Changing a nanobody against a Lar family protein

The surface covered by this nanobody combined helices, short strands and loops, with hydrophobic side chains lying among charged ones. It belonged to a Lar family restriction alleviation protein from Pseudomonadota, possibly a single domain of it.

Target sequence: MAKYQCPVCGFPELREAPYSDGHGSFEICQCCGFQFGVSDNDCNVTFDEWKRVWVARGMPWESSDYLKPAGWNPKEQLKIAGLWDFET

Starting binder: QVQLQESGGGLVQAGGSLRLSCAVSGIIFSNYRMYWYRQAPGKQRELVAIIFRDGVALYADSAKGRFTISRDNTKNTVYLQMDNLKPEDTAVYYCNALRDRNDYWGQGTQVTVSS

A model of the two together, with the target as the first chain:
């Protein structure tokens, strides 16, 4: 199956496209915890707002059931995805 | 085995306040993100608020400025403080515990706001 990149944190292994035909997948990103179709629709939180909150929280790995990847570096993940826009 | 028990609902006049509680057993509460949802008659269930494991909260637009979600990991309980209640807040309120693919729901508590 194709893997999809999280538009919030750059995690590269979402199981479903975040949106299809205007509907969120309801998948919860294992990395940052954003739930597509819920966090944005019901809470009116943008990807950037969630990202900024997550970064301010110290970029924790959110999943309790799935292990974070070996050598995982959340700042580098954001940079690879083009989502790092913070100074230094 | 897993139980989520909401309480604190009831009848209140517009402008009043209620504090909902959701006591959780059968899970490691500190590992779960907690949610409050509500559902009014004839409407779809809508998200009210989210609280992360670290205590950071996010709110739906309908709740911002009036509602406060909080959690006490020592009591395995999540709260929803509802202030300045309006008749449109009348609904059954549900707590929900979410961890990756596992989610658990309470039975709900009725909140009725009269004018």
């Amino acid at each position: 199956m194709a893997k999809y990149q999280c538009p919030v944190c750059g995690f590269p292994e979402l199981r479903e496209a975040p949106y299809s035909d205007g509907h969120g997948s309801f998948e919860i990103c294992q990395c940052c915890g954003f739930q597509f179709g819920v966090s944005d629709n019901d809470c009116n939180v943008t990807f950037d707002e969630w990202k900024r909150v997550w970064v301010a929280r110290g970029m924790p790995w959110e999943s309790s059931d799935y292990l974070k990847p070996a050598g995982w570096n959340p700042k580098e993940q954001l940079k690879i995805a083009g989502l790092w826009d913070f100074e230094t | 085995q897993v139980q989520l028990q909401e309480s604190g609902g009831g009848l209140v006049q517009a402008g009043g306040s209620l504090r909902l509680s959701c006591a959780v057993s059968g899970i490691i509460f500190s590992n779960y993100r907690m949610y409050w949802y509500r559902q009014a008659p004839g409407k779809q269930r809508e998200l009210v608020a989210i609280i992360f494991r670290d205590g950071v909260a996010l709110y739906a637009d309908s709740a911002k400025g009036r509602f406060t979600i909080s959690r006490d990991n020592t009591k395995n309980t999540v709260y929803l403080q509802m202030d300045n209640l309006k008749p449109e807040d009348t609904a059954v309120y549900y707590c929900n515990a979410l961890r990756d693919r596992n989610d658990y729901w309470g039975q709900g508590t009725q909140v009725t706001v009269s004018s």

Nothing was measured: all structures and outcomes came from computational prediction. Each mutant was compared with the parent, the best design up to that point. Changes always refer to the binder, and numbering runs sequentially along each chain rather than following an antibody scheme.

The first mutant, L58K, replaced a CDR2 leucine that rested against the target's V45. It was predicted to bind far less avidly than the parent. No reliable pose emerged, perhaps because a charged lysine was poorly suited to a hydrophobic contact.

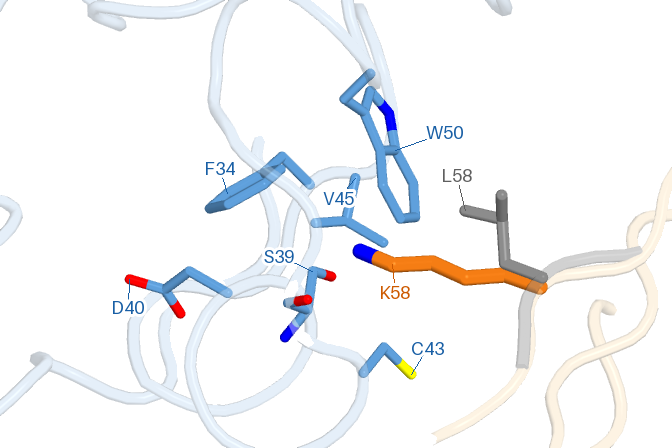
L58K laid onto the parent's pose near target C43, V45 and W50, with the old side chain gray, the new one orange and target residues blue. The close-ups each come from a single predicted structure, whose polar contacts are dashed; the text follows the consensus of the predictions, so the two can differ.

R99Y, in CDR3, replaced an arginine that lay against the target's S64 and formed a salt bridge with its D65. Under this change, predicted binding was much worse. The complex could not be modelled with confidence, and the rigid aromatic ring may have been hard to accommodate beside that loop.

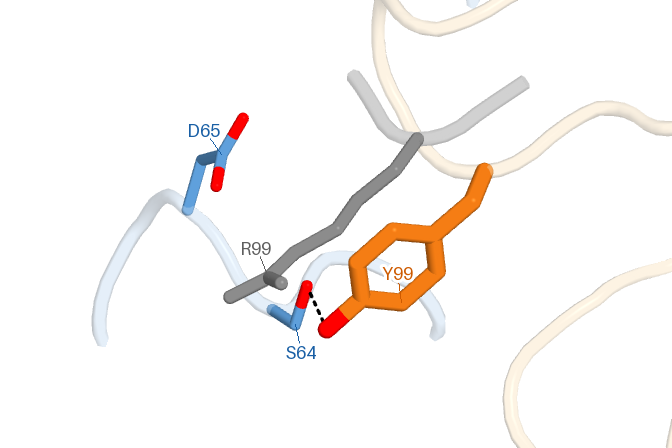
R99Y beside target S64 and D65.

R101L changed a CDR3 arginine that hydrogen-bonded to the target's Y66 but also sat near its positively charged R15. The computed effect on binding was unfavorable. The pose was uncertain, though in this parent the hydrogen bond may have been worth more than relief from the repulsion.

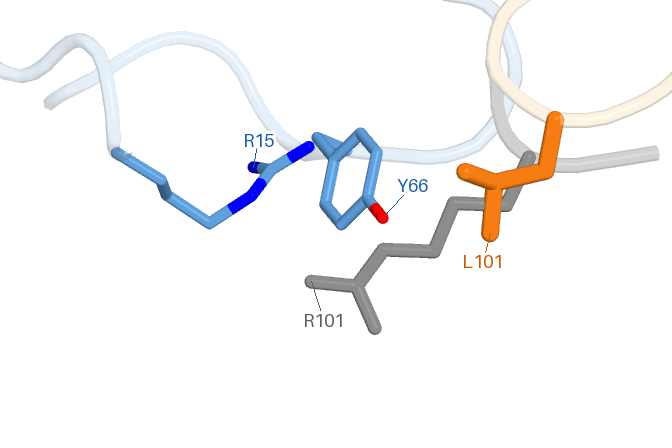
R101L with target R15 and Y66.

L98S shortened a CDR3 leucine that touched the target's I28. This mutant was expected to bind much less avidly than the parent. It had no dependable pose, and a small polar serine probably could not replace the hydrophobic contact between leucine and isoleucine.

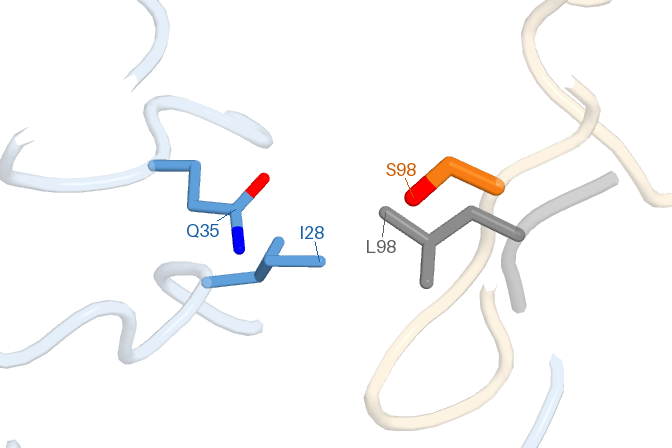
L98S near target I28 and Q35.

R99T returned to the arginine that contacted the target's S64 and D65. With threonine there, modelled binding was far better, and this mutant became the parent. T99 hydrogen-bonded to the target's D65, as did the backbones of the binder's D100 and R101, although hydrogen bonds from binder R53 to target S64 and from D100 to the target backbone were lost. A compact residue apparently let CDR3 settle around the aspartate, which seemed to outweigh the salt bridge.

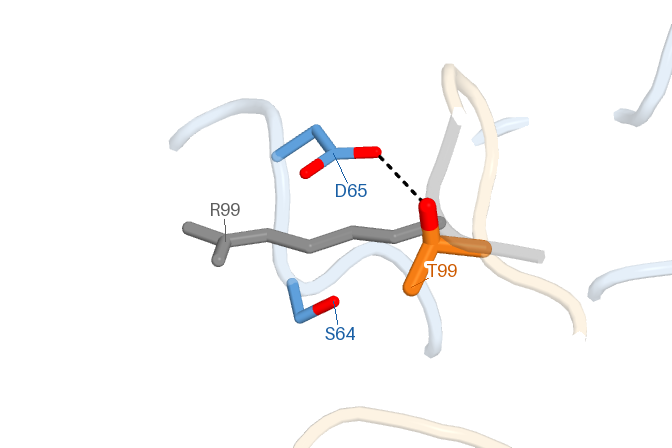
R99T beside target S64 and D65.

T99E+R101N altered two residues that held the target's D65, with R101 also touching and hydrogen-bonding to its Y66. The predicted effect was strongly unfavorable. No trustworthy pose was found. Glutamate beside an aspartate could have been repulsive, but the two changes could not be judged separately.

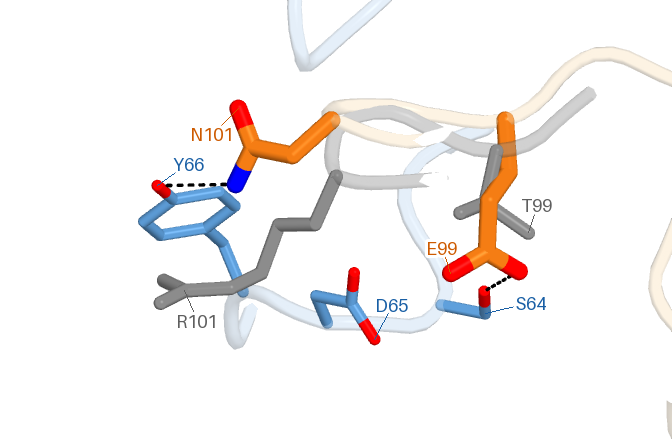
T99E+R101N with target S64, D65 and Y66.

D100N replaced a CDR3 aspartate that hydrogen-bonded to the target's S63 and lay against its Y66 and like-charged D65. The mutant was predicted to bind far more avidly, and it became the parent, now carrying R99T+D100N. N100 kept those contacts and added a hydrogen bond to the backbone of target I28. Asparagine has nearly the shape of aspartate, but it is neutral and can donate hydrogen bonds, so it probably removed a repulsion while gaining a partner.

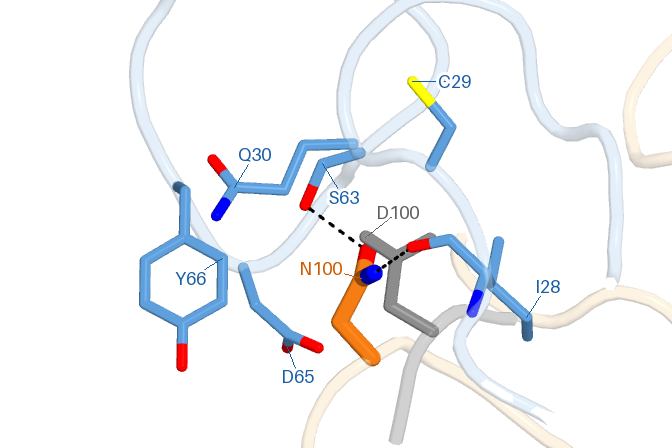
D100N among target I28, S63, D65 and Y66.

R53E+D54E changed two CDR2 residues: R53 hydrogen-bonded to the backbone of the target's E62, and D54 formed a salt bridge with its R57. Under this pair, computed binding was much worse. E53 found no lasting partner, E54 only grazed the target's R57, and the binder's R33 lost its salt bridge to target E62. A negative charge near that glutamate, or an overlong acid at 54, could have been responsible.

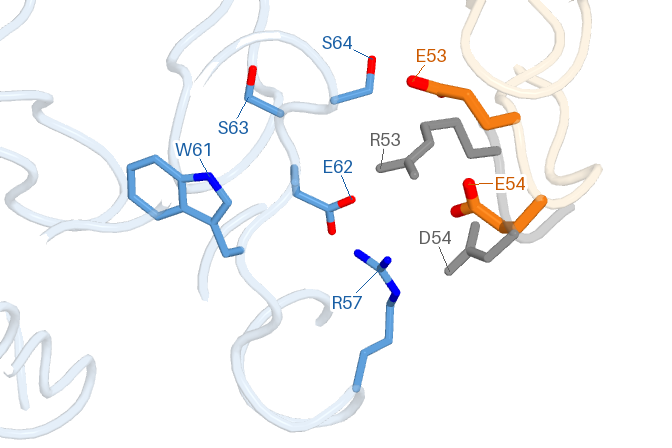
R53E+D54E near target R57, E62 and S64.

Y35M+L98G replaced a CDR1 tyrosine that hydrogen-bonded to the target's Q35, along with the leucine on its I28. The modelled effect on binding was heavily unfavorable. Neither new residue kept steady contact with the target, and the binder's R33 again lost its salt bridge. Methionine lacks the hydroxyl and glycine has no side chain for packing, so both losses may have mattered.

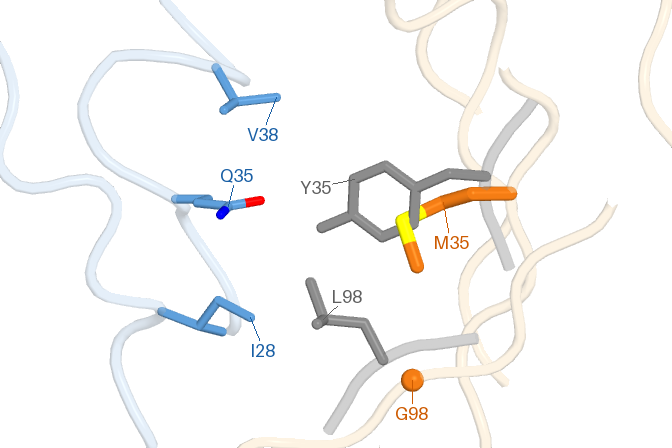
Y35M+L98G with target I28, Q35 and V38.

N31S+R33N lay in CDR1. N31 touched the target's S64 and hydrogen-bonded to it through the backbone, while R33 contacted the target's I28, bonded to the backbone of its G33 and paired with its E62. This binder was expected to bind far less avidly than the parent. The pose shifted, S31 lost steady contact, and N33 made only a hydrogen bond to target E62. New contacts in CDR2 apparently did not compensate, though neither change could be blamed alone.

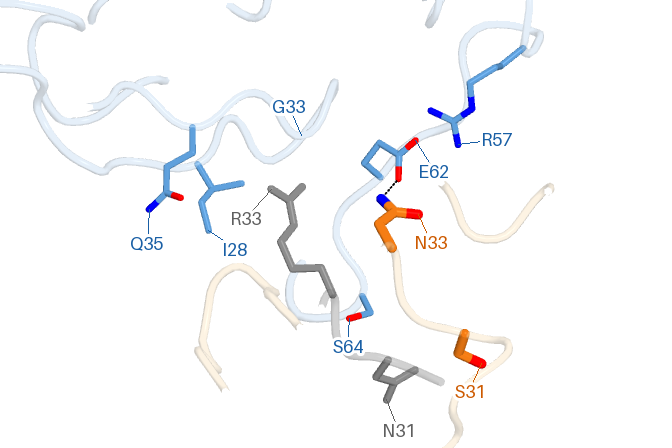
N31S+R33N near target I28, G33, E62 and S64.

L98W+N100R enlarged the leucine on the target's I28 and the asparagine that linked its I28, S63, D65 and Y66. With these changes, predicted binding was far worse. The binder could not be placed reliably, and either large side chain might have crowded a closely fitted CDR3.

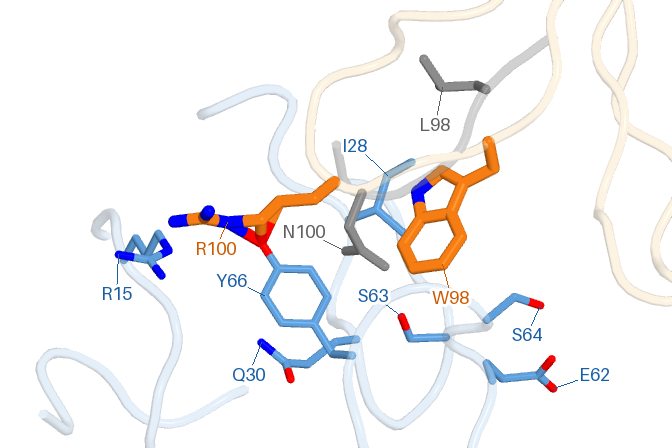
L98W+N100R among target I28, S63 and Y66.

F52V+R101L replaced a CDR2 phenylalanine resting on the target's W50 and the arginine lying against its D65 and Y66. The computed effect was favorable, and both changes joined R99T and D100N in the parent. V52 only brushed the target's R57, while L101 kept the arginine's packing and its backbone hydrogen bond to target D65. R101L alone had been unfavorable earlier, but in this parent the arginine no longer hydrogen-bonded to target Y66, so leucine may have had less to lose. The contacts did not explain the gain or show which change supplied it.

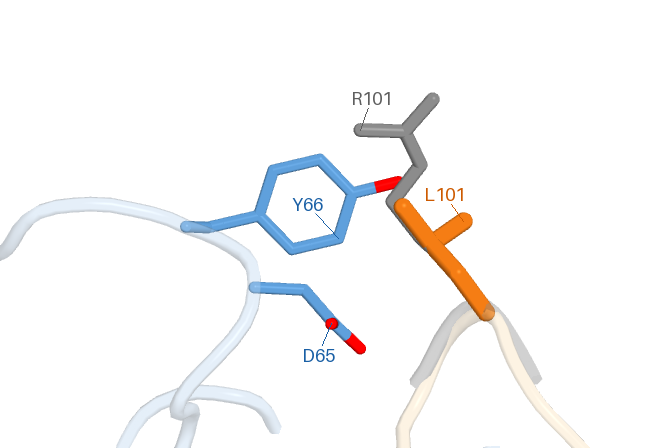
The R101L change with target D65 and Y66.

R33T shortened the arginine that spanned the target's I28, G33 and E62. This mutant was predicted to bind much less avidly than the parent. T33 made no persistent contact with the target, and the binder's R53 came off target S64. Threonine probably lacked both the reach and the charge to do the arginine's work.

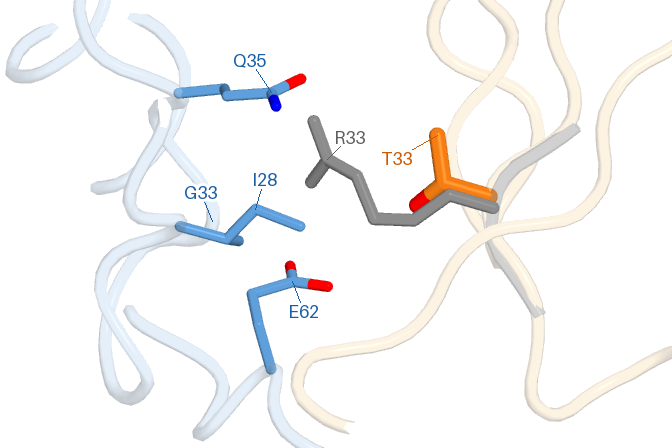
R33T near target I28, G33 and E62.

V52E placed an acid where valine had only skimmed the target's R57. Under this change, modelled binding was worse. E52 lay against the target's W50 and formed no salt bridge with its R57. The binder's V56 lost contact with both, and the framework's K64 lost a hydrogen bond to the backbone of target C43. An unpaired charge against tryptophan may have unsettled this side of the interface.

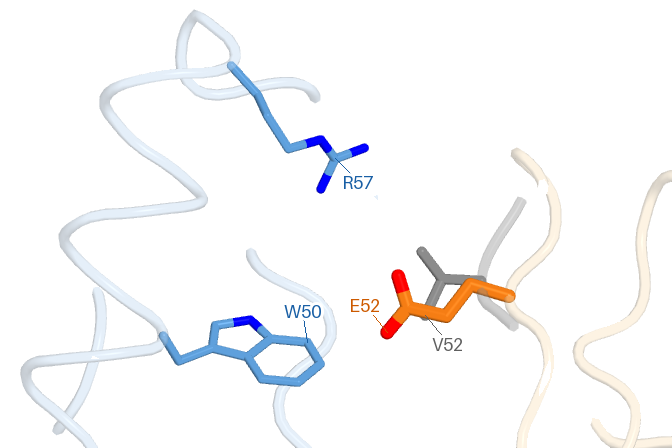
V52E beside target W50 and R57.

R33F put an aromatic ring in place of the arginine contacting the target's I28, G33 and E62. The predicted effect was unfavorable, though less so than with threonine. F33 rested on the target's G33 but made neither the hydrogen bond nor the salt bridge. Bulk therefore seemed to preserve some packing without replacing the polar interactions.

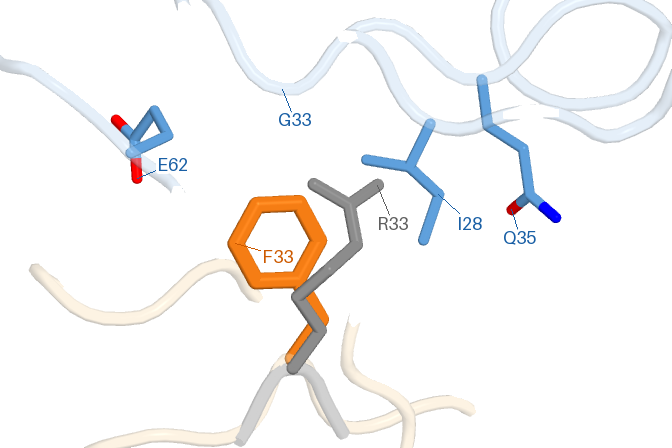
R33F near target I28, G33 and E62.

L58K was tried again in the current parent, where the leucine lay against the target's C43 and W50. The mutant was expected to bind far less avidly. As before, there was no reliable pose, which suggested that this hydrophobic patch tolerated lysine poorly in either setting.

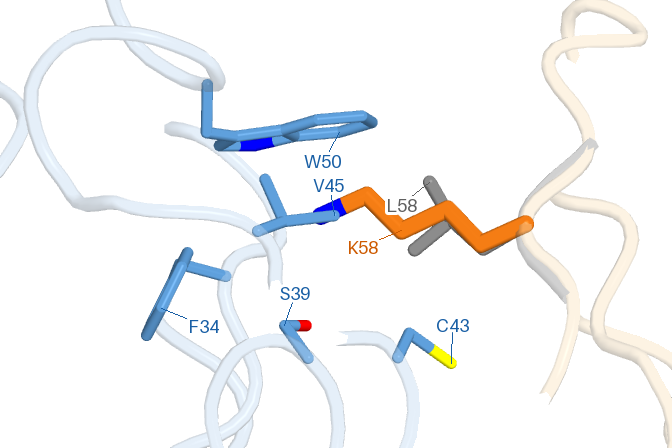
L58K laid onto the parent's pose near target C43, V45 and W50.

T99S removed a methyl group from the threonine that hydrogen-bonded to the target's D65. Computed binding was essentially unaffected, and the parent was retained. S99 made the same hydrogen bond, suggesting that a small side chain with a hydroxyl mattered more than the methyl.

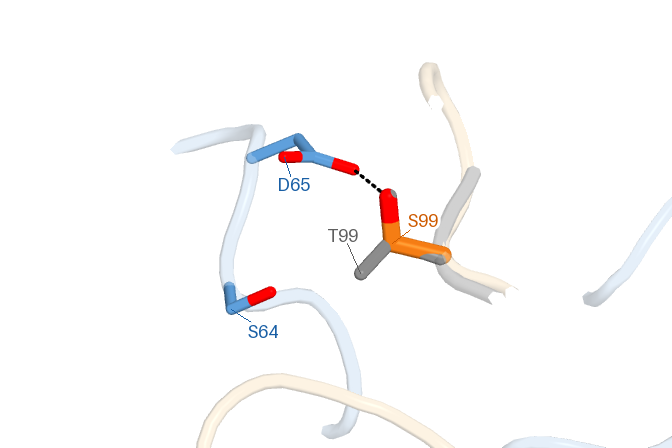
T99S beside target S64 and D65.

The best design overall carried F52V+R99T+D100N+R101L. It had a confidently modelled interface and was predicted to bind far better than the starting nanobody.

Final binder: QVQLQESGGGLVQAGGSLRLSCAVSGIIFSNYRMYWYRQAPGKQRELVAIIVRDGVALYADSAKGRFTISRDNTKNTVYLQMDNLKPEDTAVYYCNALTNLNDYWGQGTQVTVSS

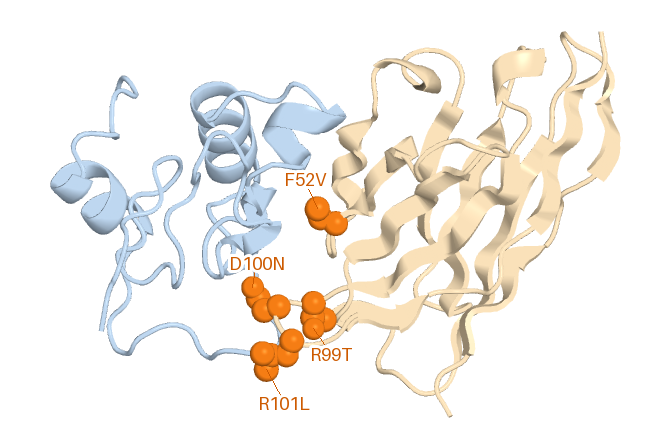
The final complex, with the target pale blue, the binder pale orange and side chains that differ from the start as orange spheres.

The predictions favored a compact, neutral CDR3 against the target's loop from S63 to Y66. On the binder, this meant threonine or serine at 99 to bond with the target's D65, asparagine at 100 to bridge its I28 and S63, and leucine at 98 against its I28. Leucine at 101 was favored only together with V52, after positions 99 and 100 had changed. In CDR1, arginine at 33 was preferred for reaching the target's G33 and E62, and in CDR2, leucine at 58 suited the patch around the target's C43 and W50. The binder's N31, Y35, R53 and D54 made polar contacts that appeared worth keeping, although each was changed only as part of a pair.

The predictions argued against lysine at 58, glutamate at 52, tyrosine or arginine at 99, and aspartate at 100 beside the target's D65. They also disfavored shrinking L98 or giving up the length and positive charge of the binder's R33.